Editing a minibinder against thioredoxin

The target is thioredoxin from Bacillales.

Target sequence: MKKLTLLSEVKDHVETNPVSLLFIKMANCGVCDATLEKTVQLLQSYPEIPAGVVSIEDTPSLAGEWLVFTAPTILLFMEGKEVHRQSRIVVFGELENALHRAKKVSTE

Starting binder sequence: QEIRFEDDPEGRDARLEMPVRVGDRLATVYARAQLDDDTGLFEVRFGAPEFVNGLPQPLAELVTYVRRDERAAAARRFIDEVEAQ

Co-folded model of the target and the binder:
């Protein structure tokens, strides 16, 4: 999963890919790290969906750009528009459903 | 201080960013409004982060569903809640 540190990099990730995932974490956050590991594992089934990880400490402007106020937060974008969001406690069944729908659209 | 959503050209997605006072400090209220075609209502997500040592803490958050003409009133209520902190 690609590390992003600048808001411009995050915007490019979201805007230039037909589907993209953004994982937002904090430093020194065990729940974030555990959730990230499960997300990376799930994404092995979705190699066509580019994913980036960003730390709130590196890019605090995420609060205003995508209303991200807690970590971990997972955002899924299609054509630059947010289509799925989970924060704090991630329900991976719902995330997988969202990834599956996004994969189906992106390969057609 | 006027409450004014900035809509996209199709009127389906809108944003709000407003400075507000919390005691002797300034905070910022953010909102994103997205039209839900099934209901005809906007899903409006509000947040008011405060940064402590560079880390965000939400003073308040709200998700609500309103008609287009109700968005400003919903924002005013949320802003009032934030300012009352």
């Amino acid at each position: 999963m690609k590390k992003l540190t600048l808001l411009s990099e995050v915007k490019d990730h979201v805007e230039t890919n037909p589907v993209s995932l953004l994982f937002i974490k904090m430093a020194n956050c065990g729940v974030c790290d555990a959730t990230l590991e499960k997300t990376v594992q799930l994404l092995q089934s979705y190699p066509e969906i580019p994913a980036g990880v960003v730390s709130i400490e590196d890019t605090p402007s995420l609060a205003g750009e995508w209303l991200v106020f807690t970590a971990p937060t997972i955002l899924l974008f299609m054509e630059g528009k947010e289509v799925h969001r989970q924060s704090r406690i991630v329900v991976f069944g719902e995330l997988e459903n969202a990834l599956h729908r996004a994969k189906k659209v992106s390969t057609e | 201080q006027e409450i004014r959503f900035e809509d996209d050209p199709e009127g389906r997605d809108a944003r709000l960013e407003m400075p507000v006072r919390v005691g002797d400090r300034l905070a910022t209220v953010y909102a994103r409004a997205q039209l839900d075609d099934d209901t005809g209502l906007f899903e409006v997500r509000f947040g008011a982060p405060e940064f402590v040592n560079g880390l965000p803490q939400p003073l308040a958050e709200l998700v609500t569903y309103v008609r287009r003409d109700e968005r400003a009133a919903a924002a005013r209520r949320f802003i009032d809640e934030v300012e009352a902190q």

All structures and binding effects described here are computed, and none has been measured.

Where does the D13R variant land relative to the starting design, which serves as the first baseline? Prediction: On par. The binder's Asp13, in strand 1, has no stable contact with the target, whereas Arg13 forms a salt bridge with target Glu15 and a hydrogen bond to the backbone of target Gly80. At target Glu65, binder Arg32 gains packing, a salt bridge and a hydrogen bond to the backbone, while binder Arg15 loses its bond to that backbone. The rearrangement brings no net benefit, and Asp13 stays.

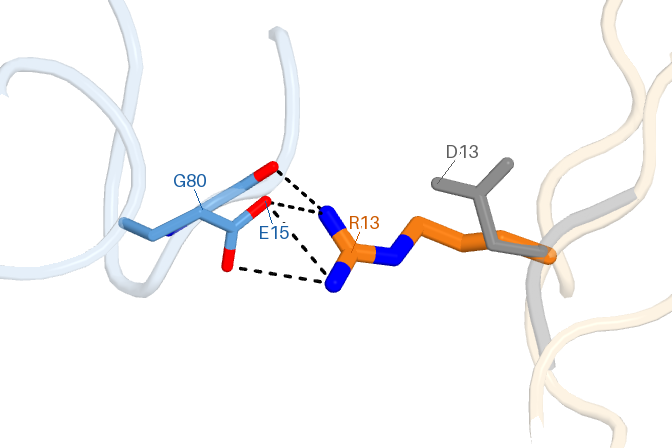
D13R beside target Glu15 and Gly80, with the old binder laid onto the new pose, the old side chain in gray, the new one in orange and target residues in blue. Dashes in these pictures mark polar contacts in a single prediction; some don't hold up in repeat predictions, and the text doesn't count them.

Does G47Y impair binding to the target? Prediction: Yes, binding is impaired. Binder Gly47, in strand 3, only grazes target Leu67 and Phe69, and with tyrosine there the binder cannot be placed reliably. Glycine has no side chain, so it may leave room for these hydrophobic target residues that a large ring would take away. The edit is dropped.

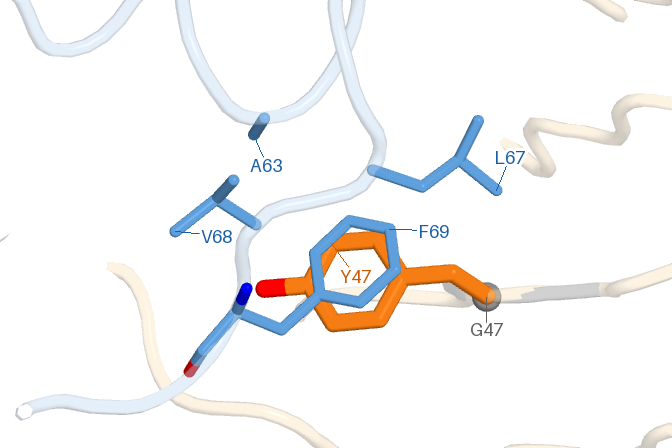
G47Y laid onto the baseline pose, with target Ala63, Leu67, Val68 and Phe69.

Is the effect of E61R on interface affinity enhancing, neutral or detrimental? Prediction: Detrimental. Binder Glu61, in strand 4, rests against target Phe69. The variant has no dependable binding pose, so its contacts are unknown. A positive charge may be unwelcome so near target Arg85, and the baseline keeps its glutamate.

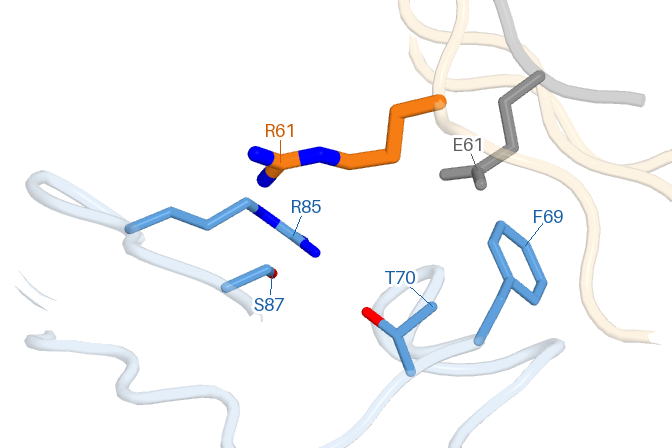
E61R laid onto the baseline pose, with target Phe69, Thr70, Arg85 and Ser87.

Where does the Y30A variant land relative to the baseline? Prediction: Below it. Binder Tyr30, in strand 2, lies against target Gly64 and Leu67, where a helix gives way to a loop. With alanine, the binder's position becomes uncertain. A methyl group probably cannot cover the surface that the flat aromatic ring does, and Tyr30 is retained.

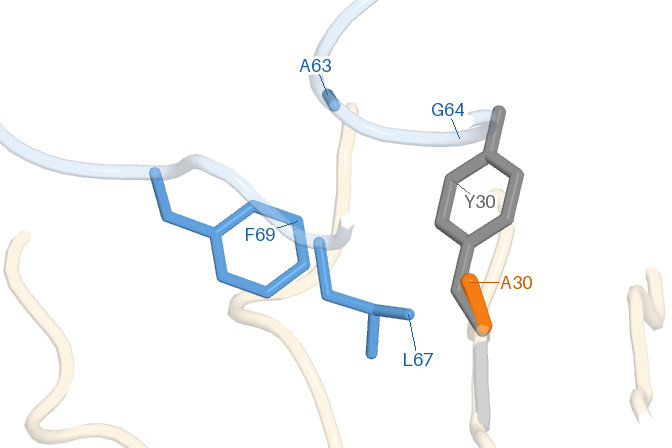
Y30A laid onto the baseline pose, with target Ala63, Gly64, Leu67 and Phe69.

Does A31V/E61R impair binding? Prediction: Yes, it does. Binder Ala31, in strand 2, makes only glancing contact with target Leu67, while binder Glu61 leans on target Phe69. No trustworthy complex emerges for the variant. E61R is already unfavorable alone and could account for the decline, leaving the effect of the bulkier valine unresolved. Neither edit is kept.

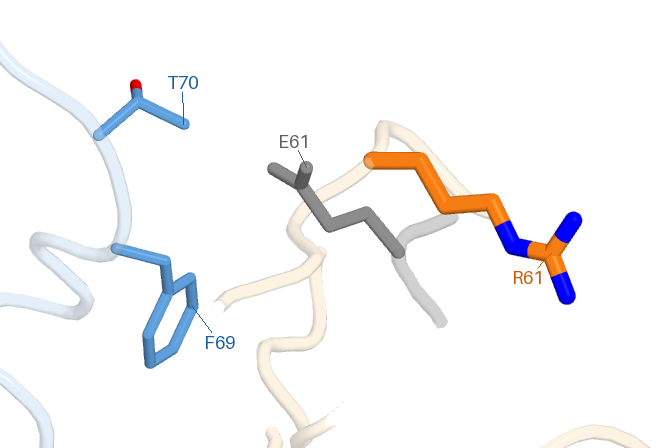
The E61R edit of A31V/E61R laid onto the baseline pose, with target Phe69 and Thr70.

How is the effect of R15Q/L55Y on affinity best classified: enhancing, neutral or detrimental? Prediction: Detrimental. Binder Arg15, in strand 1, lies along target Glu65 and hydrogen bonds to its backbone. Binder Leu55, in strand 4, sits against target Met26 and Glu57. Glutamine gives up arginine's reach and charge, and tyrosine needs more room than leucine. The variant has no reliable pose, and either edit or both could be responsible. The baseline stands.

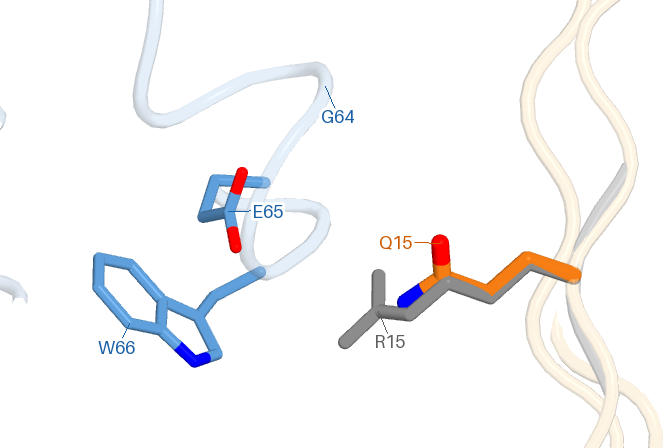
The R15Q edit of R15Q/L55Y laid onto the baseline pose, with target Gly64, Glu65 and Trp66.

Where does the Y30L variant fall against the baseline? Prediction: Below it. Leucine replaces the binder ring that covers target Gly64 and Leu67 and, like alanine, leaves the binding geometry in doubt. Together the two variants suggest that a nonpolar side chain is not enough, and that tyrosine's shape, length or hydroxyl group matters. Tyr30 stays.

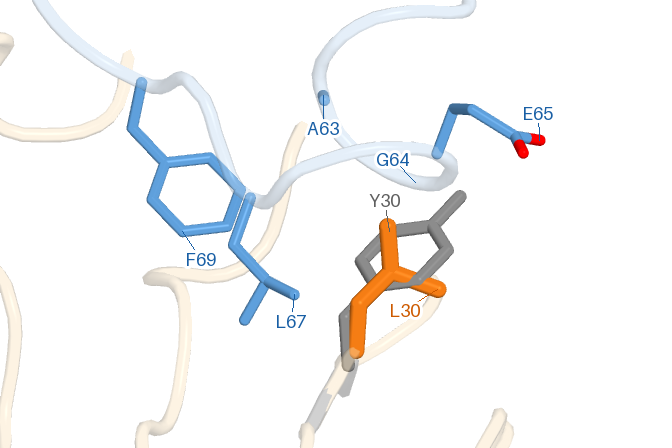
Y30L laid onto the baseline pose, with target Ala63, Gly64, Glu65, Leu67 and Phe69.

Does G47I/L55K impair binding to thioredoxin? Prediction: Yes, binding is weakened. Isoleucine adds bulk where binder Gly47 skims target Leu67 and Phe69, and lysine puts a charge where binder Leu55 meets target Met26 and Glu57. Lysine could in principle pair with that glutamate, but the modelled complex is too uncertain to tell. Crowding at position 47 would agree with G47Y, although these edits are not separated. Both are discarded.

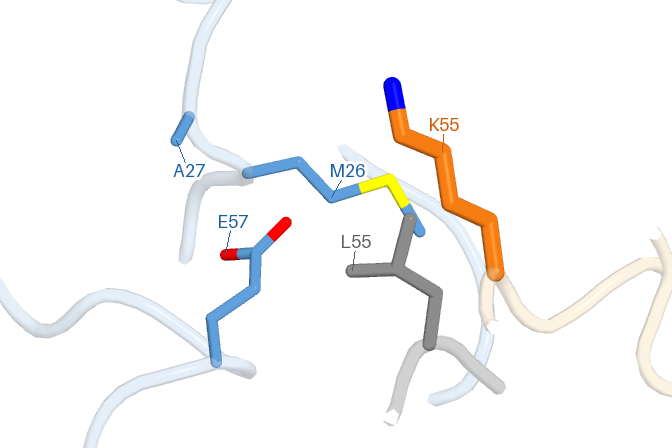
The L55K edit of G47I/L55K, with target Met26, Ala27 and Glu57.

Is L55I enhancing, neutral or detrimental for interface affinity? Prediction: Neutral. Binder Leu55 fits against target Met26 and Glu57, whereas Ile55 only brushes Met26. The lighter contact has no evident cost, which suggests some tolerance for a similar hydrophobic side chain here. The baseline keeps Leu55.

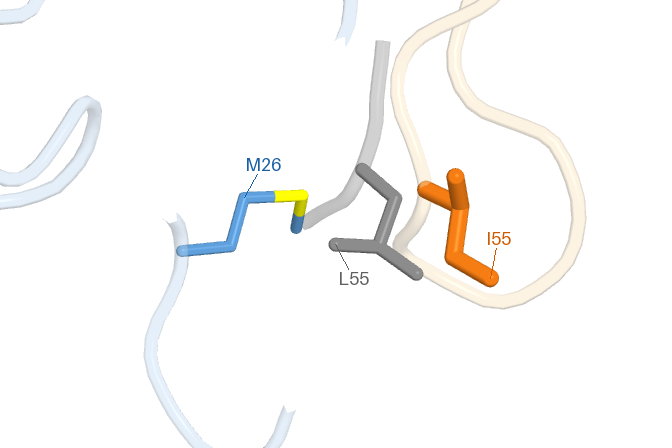
L55I beside target Met26, with the old binder laid onto the new pose.

Where does the P58L/L59I variant land relative to the baseline? Prediction: Above it. In binder strand 4, Pro58 hardly reaches target Phe69 and Thr70, but Leu58 settles against the Phe69 ring, and binder Tyr30 now meets that ring too. Neither leucine nor isoleucine at binder position 59 makes lasting contact. Better hydrophobic enclosure of Phe69 is a plausible explanation, though neither edit is tested alone. Both enter the new baseline.

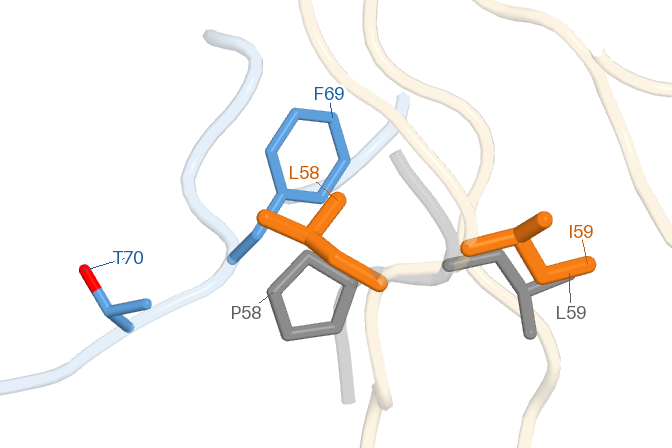
P58L/L59I, with target Phe69 and Thr70.

Does L58V impair binding compared with this baseline? Prediction: Yes, binding is impaired. Binder Val58 still touches target Phe69, as leucine does, so the contacts alone do not explain the decline. Valine is shorter and branches next to the backbone, which may give a poorer fit against the ring. Leu58 stays.

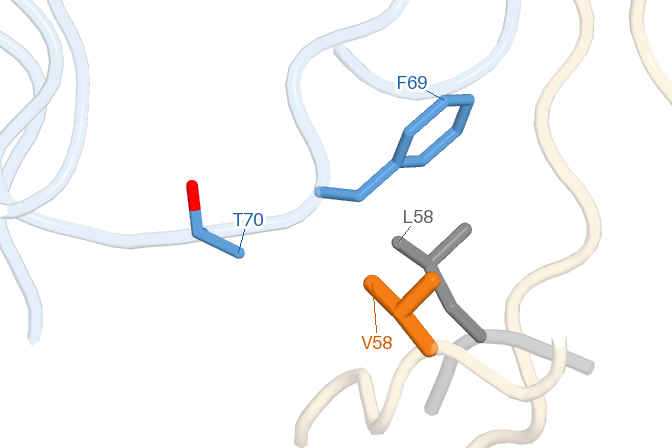
L58V, with target Phe69 and Thr70.

Is the effect of L35M on affinity enhancing, neutral or detrimental? Prediction: Enhancing. At this position in binder strand 2, neither the branched leucine nor the more flexible methionine holds a consistent contact with the target. The contacts therefore offer no explanation for the gain. Met35 is carried into the baseline.

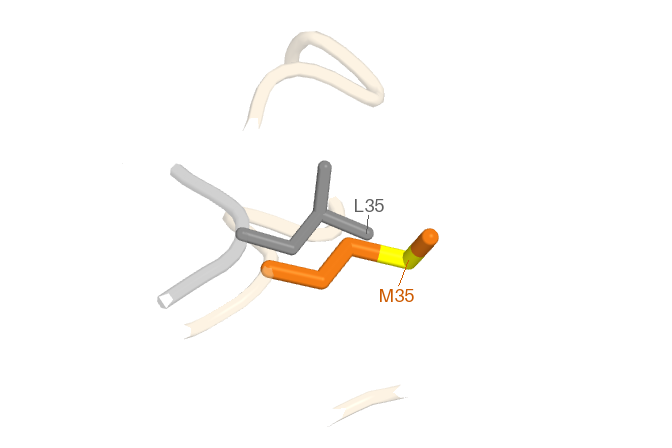
L35M, with no target residue close enough to be drawn.

Where does the L58I variant stand relative to the baseline? Prediction: Far below it. Binder Ile58 remains against target Phe69, but binder Tyr30 loses its contact with that ring. Isoleucine is the same size as leucine, yet it branches next to the backbone as valine does. That shared shape may suit the site poorly, with the lost Tyr30 contact perhaps adding to the cost here. Leu58 is kept.

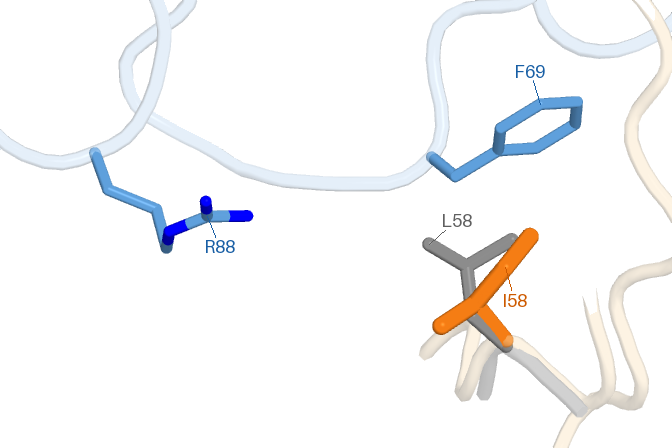
L58I, with target Phe69 and Arg88.

Does E61A impair binding to the target? Prediction: Yes, severely. In the current baseline, binder Glu61 is only just in contact with target Arg88, yet the alanine variant cannot be positioned with confidence. Both removing and reversing the charge are unfavorable, which suggests that an acidic group complements this arginine-bearing part of the target more than its light contact implies. Glu61 stays.

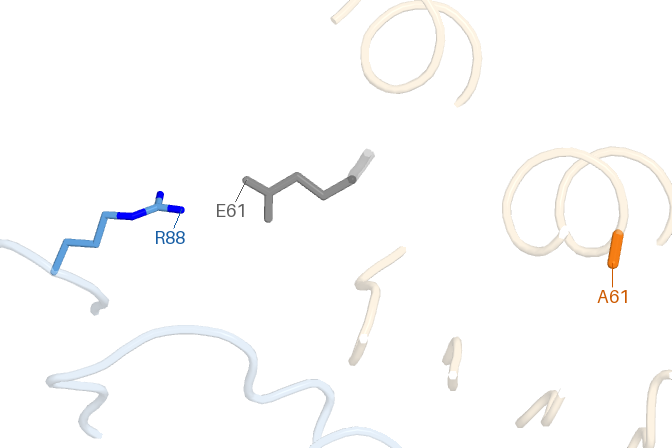
E61A laid onto the baseline pose, with target Arg88.

Does R15F count as enhancing, neutral or detrimental for affinity? Prediction: Strongly detrimental. In this baseline, binder Arg15 hydrogen bonds to the backbones of target Gly64 and Glu65, and it also lies against Glu65 and forms a salt bridge with it. Phe15 merely rests on Gly64, and binder Arg32 loses its packing against target Leu67. A phenyl ring offers neither charge nor hydrogen bond donors, which probably explains its poor match to this acidic helix end. The edit is dropped.

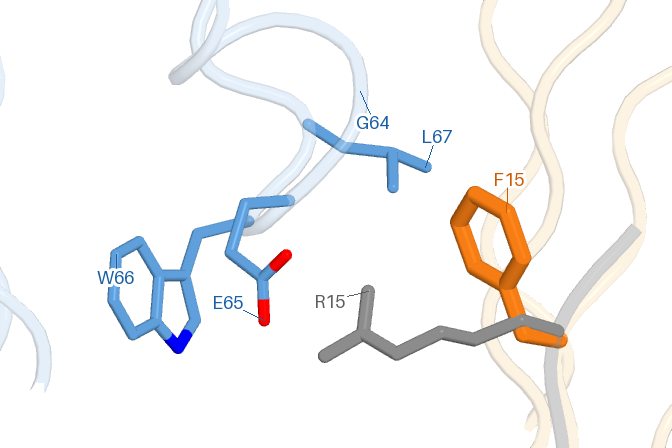
R15F, with target Gly64, Glu65, Trp66 and Leu67.

Where does the P49A variant land relative to the baseline? Prediction: Far above it. Proline and alanine at this site in binder strand 3 both contact target Phe69. The difference appears at binder Arg32, which trades packing against target Leu67 for a hydrogen bond to the backbone of target Glu65. Removing proline's ring frees the backbone and restores an amide hydrogen, which may let the strand settle more favorably, although the contacts do not clearly account for so large a gain. Ala49 is kept.

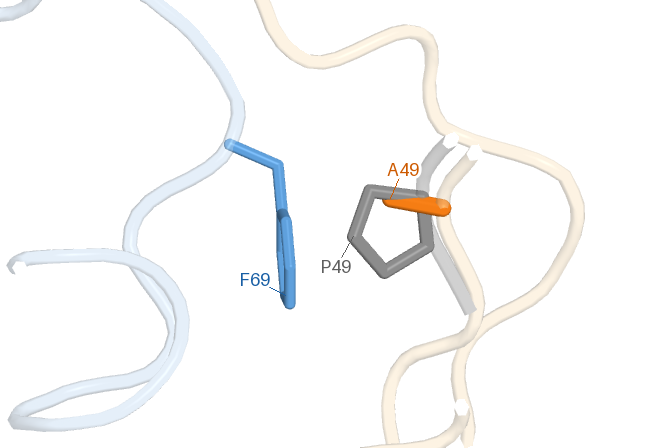
P49A, with target Phe69.

The best design overall carries L35M/P49A/P58L/L59I. It is predicted to bind far better than the starting design, and its interface is modelled with confidence.

Final binder sequence: QEIRFEDDPEGRDARLEMPVRVGDRLATVYARAQMDDDTGLFEVRFGAAEFVNGLPQLIAELVTYVRRDERAAAARRFIDEVEAQ

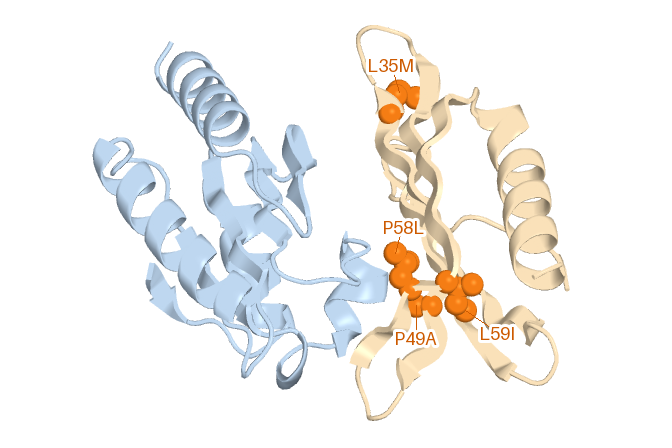
The whole final complex, with the target in pale blue, the binder in pale orange and the side chains of L35M/P49A/P58L/L59I as orange spheres.

The predictions favor a binder that surrounds target Phe69 with nonpolar surface, supplied here by Tyr30, Ala49, Pro56 and Leu58. They prefer tyrosine at binder position 30, where it also covers target Ala63, Gly64 and Leu67, along with alanine over proline at 49 and leucine at 58. Glycine at 47 appears to leave useful room, while leucine or isoleucine serves at 55, beside target Met26. Methionine is favored at 35 for unclear reasons, though in the final complex it makes a backbone hydrogen bond to target Lys81.

Around this patch, the predictions favor complementary polar groups: arginine at binder position 15 for target Glu65 and the adjoining backbone, supported by binder Arg32, and glutamate at 61, which forms a salt bridge with target Arg88 in the final design. They argue against bulk at 47, alanine or leucine at 30, valine or isoleucine at 58, phenylalanine at 15, and removing or reversing the negative charge at 61.